# Nanobody variants against an eL8-family protein

The target is a ribosomal protein eL8/eL30/eS12/Gadd45 domain-containing protein from Eubacteriales.

Target sequence: MTKWRRNCWLMNDRLLSLLGLARRAGRLSLGNDPVLSSMEEGKVKLVLVCPDLSQRTLKGIESRAEAFGVPLVTIEQTMDQVSMSLGKRCGVLALNDEGFARKALTLTKTNGEDLII

Starting nanobody, numbered sequentially along the chain: DVQLVESGGGLVQPGGSLRLSCAASGFTFSLYGMGWFRQAPGKEREFIGAINSDGDRTYYAVSEKGRFTISRDNSKNTLYLQMNSLRPEDTAVYYCAALRRLVIVSRGAEFFDYWGQGTLVTVSS

Predicted complex (target, then binder):
Amino acid sequence: MTKWRRNCWLMNDRLLSLLGLARRAGRLSLGNDPVLSSMEEGKVKLVLVCPDLSQRTLKGIESRAEAFGVPLVTIEQTMDQVSMSLGKRCGVLALNDEGFARKALTLTKTNGEDLII
Amino acid sequence: DVQLVESGGGLVQPGGSLRLSCAASGFTFSLYGMGWFRQAPGKEREFIGAINSDGDRTYYAVSEKGRFTISRDNSKNTLYLQMNSLRPEDTAVYYCAALRRLVIVSRGAEFFDYWGQGTLVTVSS
């Protein structure tokens, strides 16, 4: 049961797989404090937040992303899904590489974002 | 048939004020962050500022120095730009734009999916 389930979820989540690659390449910051530190160093190309992040933490990271001129997006994956895939529970992540950031933005686009009435 | 229609542009003297409006239709306005850009002749499109979907947070390009205020009225599907202390260098076509839905904060034009046609503001004696 564990072997095929592990492989199955990896094949079904392209964003989490990309984040795993970015982490192994040393291009991913995980958690609020490492993300803020990376922003202050000018390394961050994209900040990602989980939808279940607390509003207080979200407003804090929004303010800092704005102050440093860094784009911020929400993702569909919860903090539990991030924890299962990356081995650390966090709701704030940063991509420190433009290539990874551009790919992540493609993977966060949804079919319905332009058609909501 | 998403539409963004800017209005309120025109000729104004230096030191004057103008209020631009952007009427939105064809999408659920209250779900989108909105922004203002401008483009002077021969120049690249310049970010002015943006407002989140609820209207409770705004952010501005450093160059605006507090002269411009962005607001929105979600009940009227309308975005506003109040411009004060206008200068000849503010002469440009002003555009409203809607952020890509999942984008919370950005200044880059590539993160805005819907654009208006623009309204001309001329600041001159």
């Amino acid at each position: 049961m564990t072997k095929w389930r592990r492989n199955c979820w990896l094949m079904n989540d392209r964003l989490l797989s990309l984040l795993g690659l970015a982490r192994r390449a040393g291009r991913l910051s995980l958690g609020n404090d490492p993300v803020l530190s990376s922003m202050e160093e000018g390394k961050v190309k994209l900040v990602l937040v989980c939808p279940d992040l607390s509003q207080r933490t979200l407003k804090g990271i929004e303010s800092r992303a704005e102050a440093f001129g860094v784009p911020l997006v929400t993702i569909e994956q919860t903090m539990d899904q991030v924890s299962m895939s990356l081995g650390k529970r966090c709701g704030v992540l940063a991509l420190n590489d433009e290539g990874f950031a551009r790919k992540a933005l493609t993977l966060t686009k949804t079919n319905g974002e332009d058609l909501i009435i | 048939d998403v539409q963004l229609v800017e209005s309120g542009g025109g000729l104004v003297q230096p030191g004057g004020s103008l209020r631009l409006s952007c009427a939105a239709s064809g999408f659920t306005f209250s779900l989108y962050g909105m922004g203002w850009f401008r483009q002077a002749p021969g120049k690249e499109r310049e970010f002015i500022g943006a407002i989140n979907s609820d209207g409770d947070r705004t952010y501005y390009a450093v160059s605006e120095k507090g002269r411009f205020t962005i607001s929105r009225d979600n009940s009227k599907n309308t975005l506003y730009l109040q411009m004060n202390s206008l200068r000849p260098e503010d002469t440009a076509v002003y555009y409203c734009a809607a952020l890509r839905r999942l984008v919370i904060v950005s200044r880059g034009a590539e993160f805005f999916d819907y654009w208006g046609q623009g309204t001309l503001v001329t600041v001159s004696s």

All structures and binding outcomes here are computed predictions, and none has been measured.

## CDR2 and CDR3 at the target's acidic helix

Q: In the binder's CDR2, Y59 rests against target E66. Tighter or looser binding after Y59->L?

A: Looser, by prediction. No reliable pose emerges, so we can only suppose that a flat ring covers the glutamate side chain better than leucine does. Y59 stays.

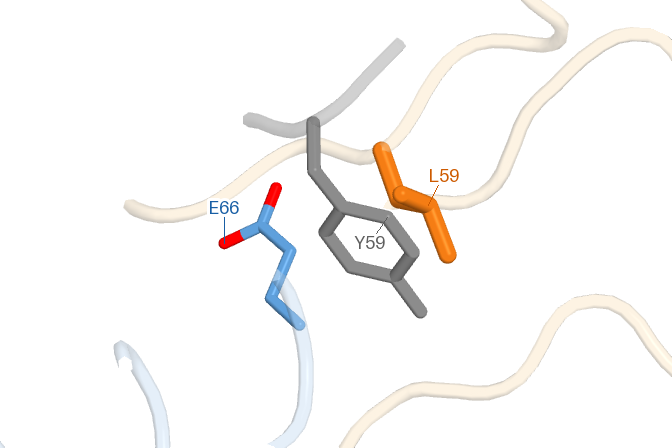
Y59->L near target E66, with the old side chain gray, the new one orange and the target blue. In every panel, a dashed line is a polar contact in that particular model; the description keeps to bonds found in a majority of the models.

Q: In CDR3, V105 touches target E62, E66 and L72, and shares a backbone hydrogen bond with L72. What would you expect from V105->K?

A: Expect weaker binding. The variant cannot be placed with confidence. Despite the nearby acids, this spot probably calls for nonpolar packing, so valine remains.

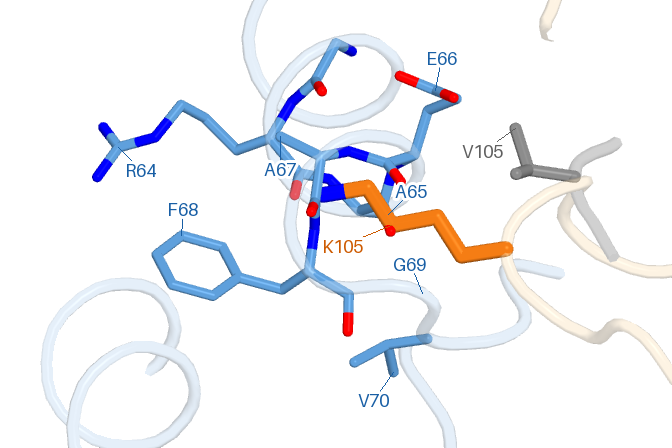
V105->K laid onto the earlier pose, near target A65, E66 and V70.

## CDR3 along the target's strand and C-terminal region

Q: Binder R100 only grazes target L105. Does R100->I push affinity up or down?

A: Down, the prediction says. There is no dependable pose, and such a faint original contact does not explain the loss. The starting nanobody is still the best design so far.

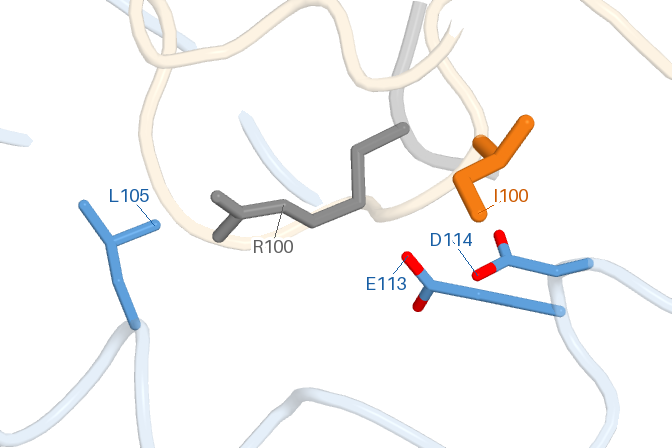
R100->I laid onto the earlier pose, near target L105, E113 and D114.

Q: Binder L102 lies against target T74, their backbones joined by a hydrogen bond. Tighter or looser after L102->R?

A: Tighter, as modelled. Arginine keeps both interactions and reaches target E76, adding packing and a salt bridge that likely explain the gain. Elsewhere, binder R57 no longer sits close to the like charge of target K59. This substitution is carried forward.

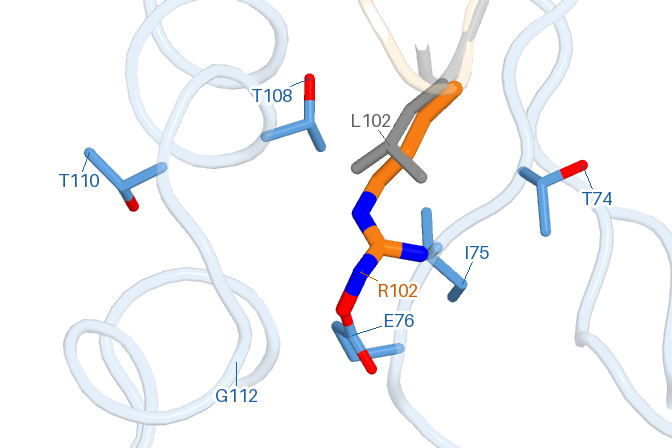
L102->R beside target T74, E76 and T108.

Q: Binder R100 now touches target K109, while V105 meets target E66 and L72. What would you expect from R100->N together with V105->I?

A: Expect much stronger binding. N100 stays against K109, and I105 keeps valine's contacts while also reaching target E62. K109 gains a backbone hydrogen bond from binder E110 and a salt bridge with binder D113. Fuller packing at 105 may help, as may removing a positive charge beside K109, but this trial cannot separate them. Both substitutions are kept.

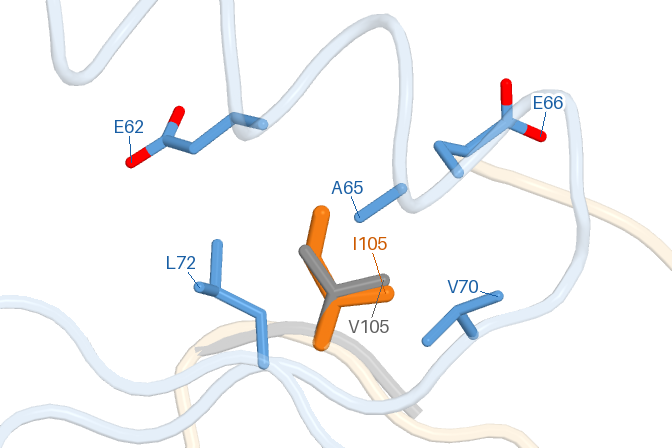
V105->I among target E62, E66 and L72.

## Position 102 and target E76

Q: Binder R102 now contacts target T74 and T108 and forms its salt bridge with E76. Would you say R102->Q moves affinity up or down?

A: Down, by prediction. Glutamine holds on to T74 and touches target T110, but loses E76 and T108. The missing charge pair is the likely cost, and arginine stays.

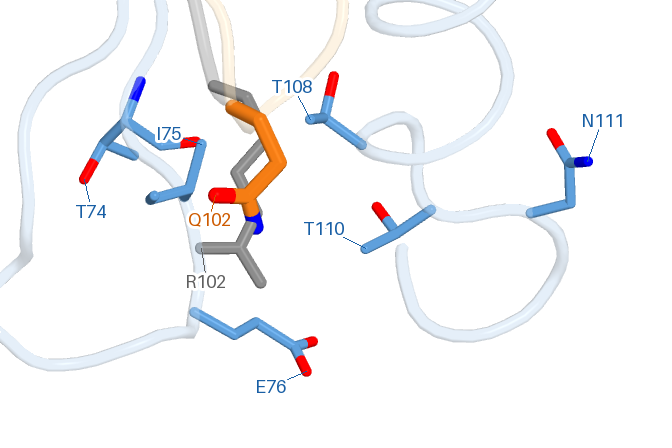
R102->Q near target T74, E76 and T110.

Q: Take the same arginine, paired with target E76. Tighter or looser after R102->N?

A: Much looser, as computed. Asparagine keeps the T74 interactions and hydrogen-bonds to the backbone of target T108, while binder S106 settles against target P71. These additions apparently cannot compensate for a short, neutral side chain that misses E76.

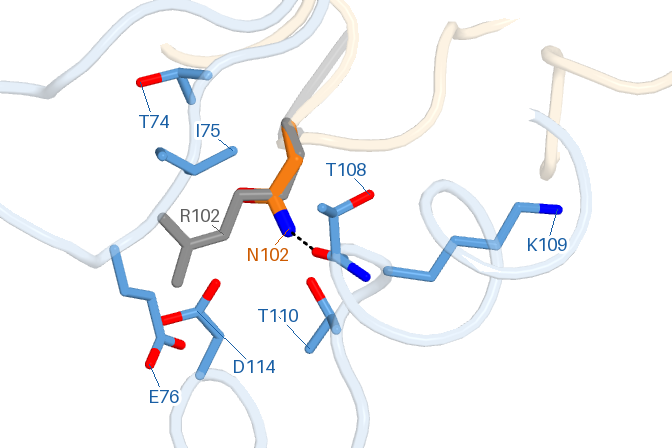
R102->N near target T74, E76 and T108.

Q: With R102 still spanning target T74, E76 and T108, what would you expect from R102->Y?

A: Expect weaker binding. Tyrosine touches all three, adds target N111 and even hydrogen-bonds to E76. A neutral hydrogen bond seems a poor replacement for the salt bridge, so R102 is retained.

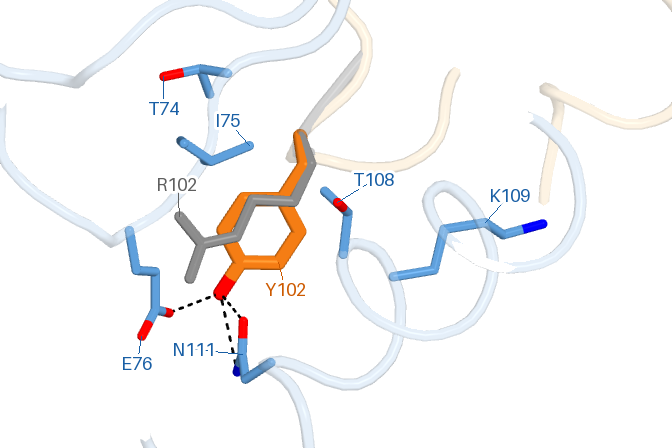
R102->Y beside target T74, E76, T108 and N111.

## CDR3 beside target P71 and L72

Q: Binder S106 just brushes target P71. Does S106->I send affinity up or down?

A: Far down in the prediction, which yields no trustworthy pose. The loop may not accommodate a bulky, branched residue here, though there are no contacts to confirm that. Serine stays.

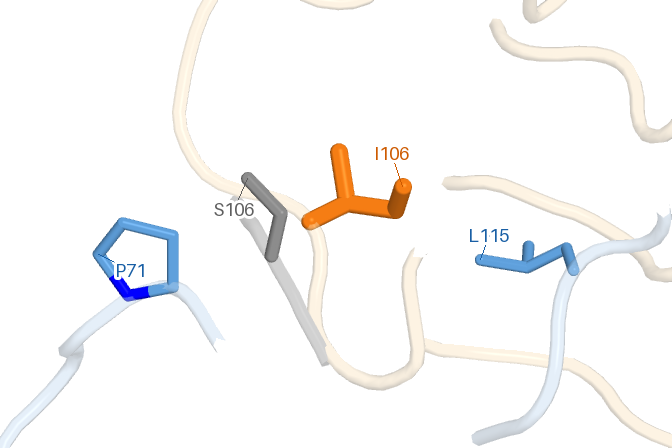
S106->I with target P71 and L115.

Q: Binder I104 sits against target E62 and L72 and makes a backbone hydrogen bond with L72. Tighter or looser after I104->M?

A: Much looser, as modelled. Methionine preserves those interactions and adds target L58 and T74, and binder S106 gains packing against P71, so the contacts do not explain the loss. Perhaps the beta-branched isoleucine better holds the extended shape needed for strand pairing. I104 stays.

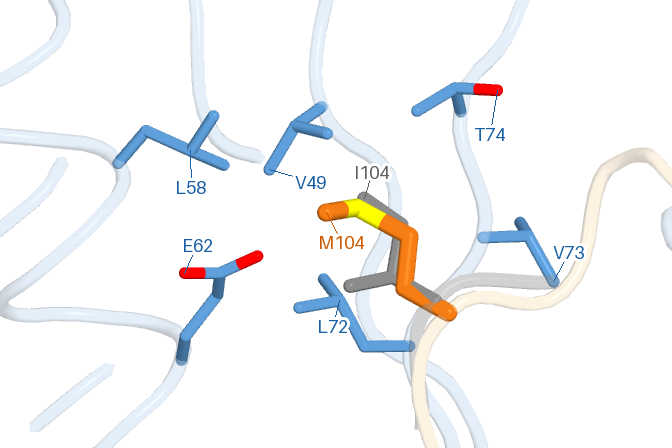
I104->M among target L58, E62, L72 and T74.

## The two flanks of the paired strand

Q: In CDR3, R101 has no consistent partner on the target. What would you expect from R101->P?

A: Expect stronger binding. Proline nestles against target G112 and L115. CDR1 joins in too: binder L31 meets target I116, and Y32 touches G112 and hydrogen-bonds to its backbone. Proline plausibly stiffens the loop and offers a surface for the target's tail to settle on. This becomes the best design so far.

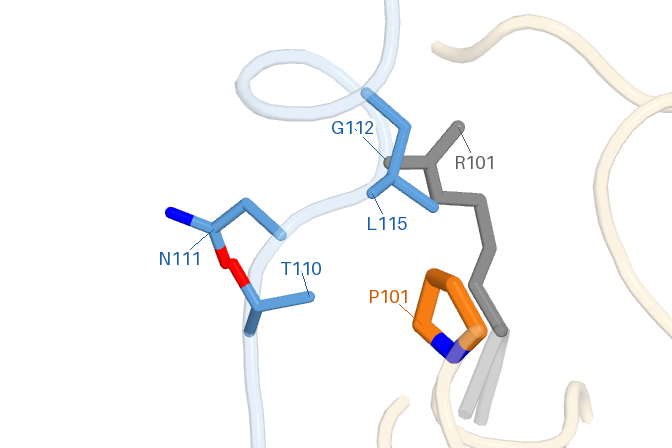
R101->P beside target G112 and L115.

Q: Binder R102 now touches target T74, E76, T108, K109 and T110, while I105 touches E62, E66 and L72. Do R102->S and I105->K together push affinity up or down?

A: Far down, by prediction, with no convincing pose. Serine cannot form the salt bridge, and lysine puts a charge where nonpolar packing was. Either could contribute, and neither is kept.

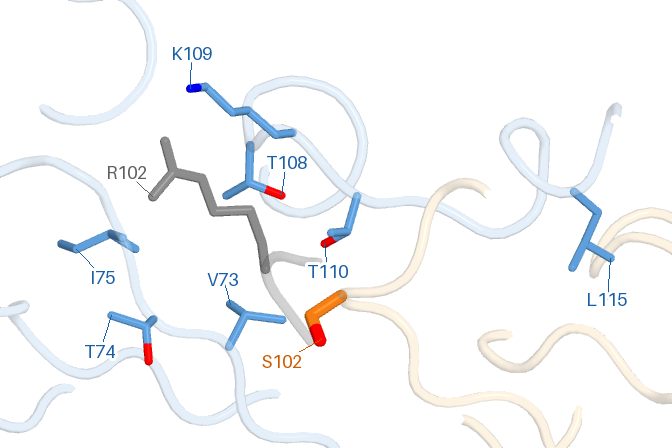
R102->S near target T74, T108, K109 and T110.

Q: Binder N100 lies against target K109 and hydrogen-bonds to the backbone of T110. Tighter or looser after N100->L?

A: Much looser, as computed. Leucine still touches K109, and binder R107 picks up target G69, but the hydrogen bond and the CDR1 contacts disappear. Asparagine's amide probably helps position the target's tail, and it stays.

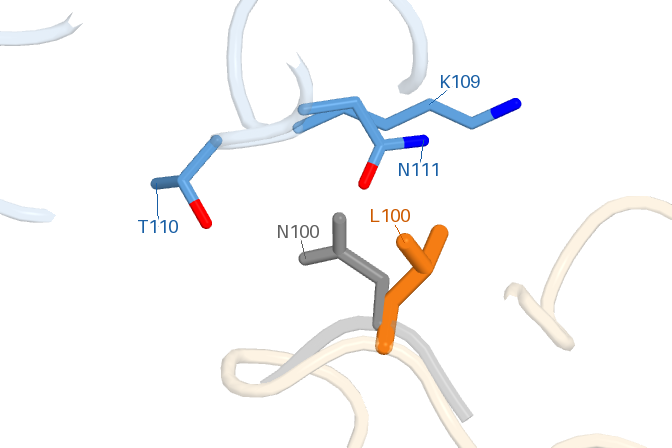
N100->L near target K109, T110 and N111.

Q: Binder I105 fits between target E62, E66 and L72. What would you expect from I105->Q?

A: Expect much weaker binding. Glutamine keeps E66 and L72, including the backbone bond, but loses E62. The pose shifts and CDR1 lets go of the tail. Like lysine, this flexible polar residue seems to fill the site poorly, so isoleucine remains.

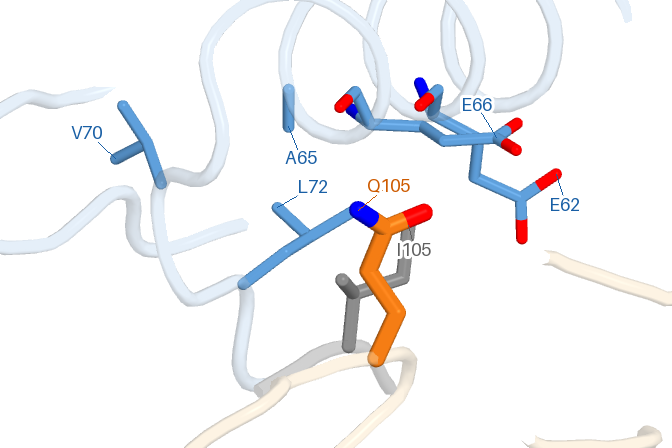
I105->Q among target E62, E66 and L72.

Q: In CDR2, R57 forms a salt bridge with target E62, which binder I105 also touches along with E66 and L72. Does affinity go up or down with R57->E plus I105->W?

A: Predicted affinity falls steeply, and the binder finds no reliable placement. Glutamate may repel the acidic helix and tryptophan may be too large, but their effects cannot be told apart. Both are dropped.

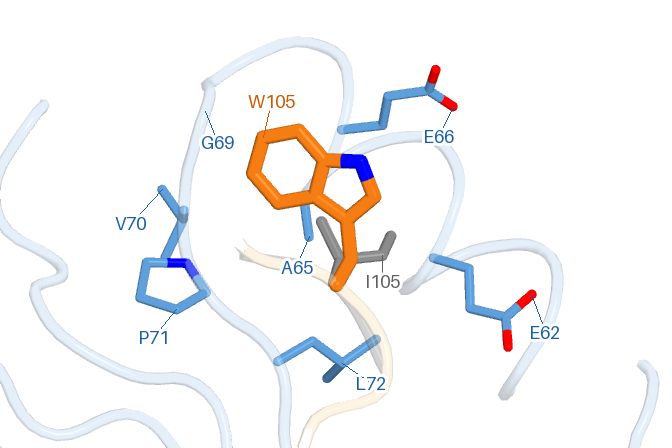
I105->W near target E62, E66, P71 and L72.

Q: In CDR3, E110 makes a backbone hydrogen bond to target K109. Tighter or looser after E110->Y?

A: Much looser, as modelled. Tyrosine keeps that bond and adds contact with target L105, yet the CDR1 contacts vanish. Losing a negative charge near K109, or adding bulk there, may unsettle the tail. E110 stays.

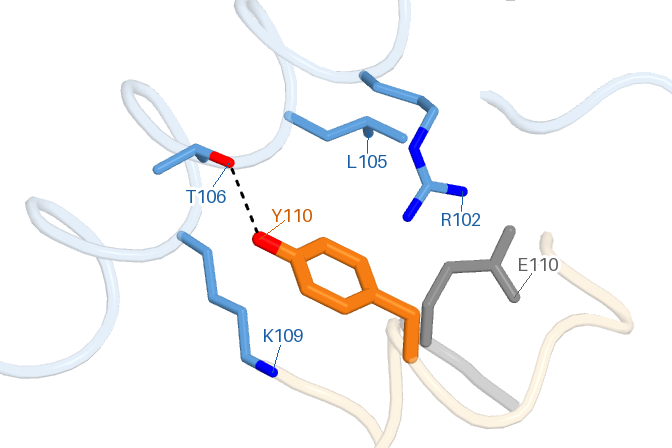
E110->Y near target L105, T106 and K109.

## What this target wants from a binder

The best design overall carries R100->N, R101->P, L102->R and V105->I, and is predicted to bind far better than the start.

Final sequence: DVQLVESGGGLVQPGGSLRLSCAASGFTFSLYGMGWFRQAPGKEREFIGAINSDGDRTYYAVSEKGRFTISRDNSKNTLYLQMNSLRPEDTAVYYCAALNPRVIISRGAEFFDYWGQGTLVTVSS

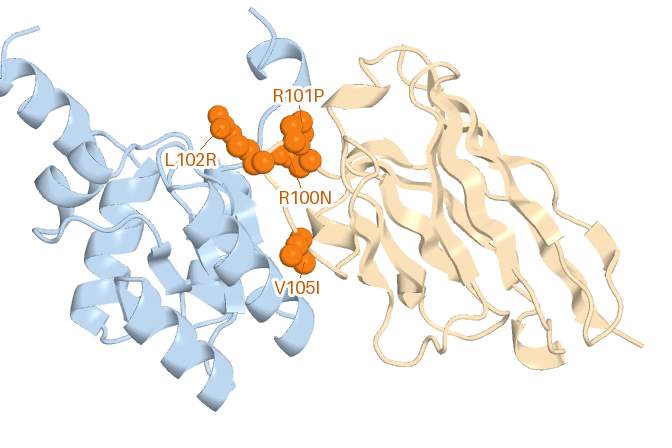
The final complex, with the target pale blue, the binder pale orange and side chains that differ from the start as orange spheres.

The predictions favor a CDR3 whose backbone, at positions 102, 104 and 105, pairs with target T74 and L72. Along that stretch they prefer a long, positive arginine at 102 to reach target E76, and compact, branched isoleucines at 104 and 105.

Toward the target's tail, they favor a small polar asparagine at 100 and proline at 101, with binder L31 and Y32 touching the tail and the acidic E110 and D113 near target K109. At the acidic helix, the favored design keeps binder R57 against target E62 and Y59 against E66.

The predictions argue against neutral residues at 102, methionine at 104, long polar residues at 105, aliphatic residues at 100, leucine at 59, isoleucine at 106 and tyrosine at 110. Extra contacts alone are a poor guide, since several variants touch more of the target and are still predicted to bind less well.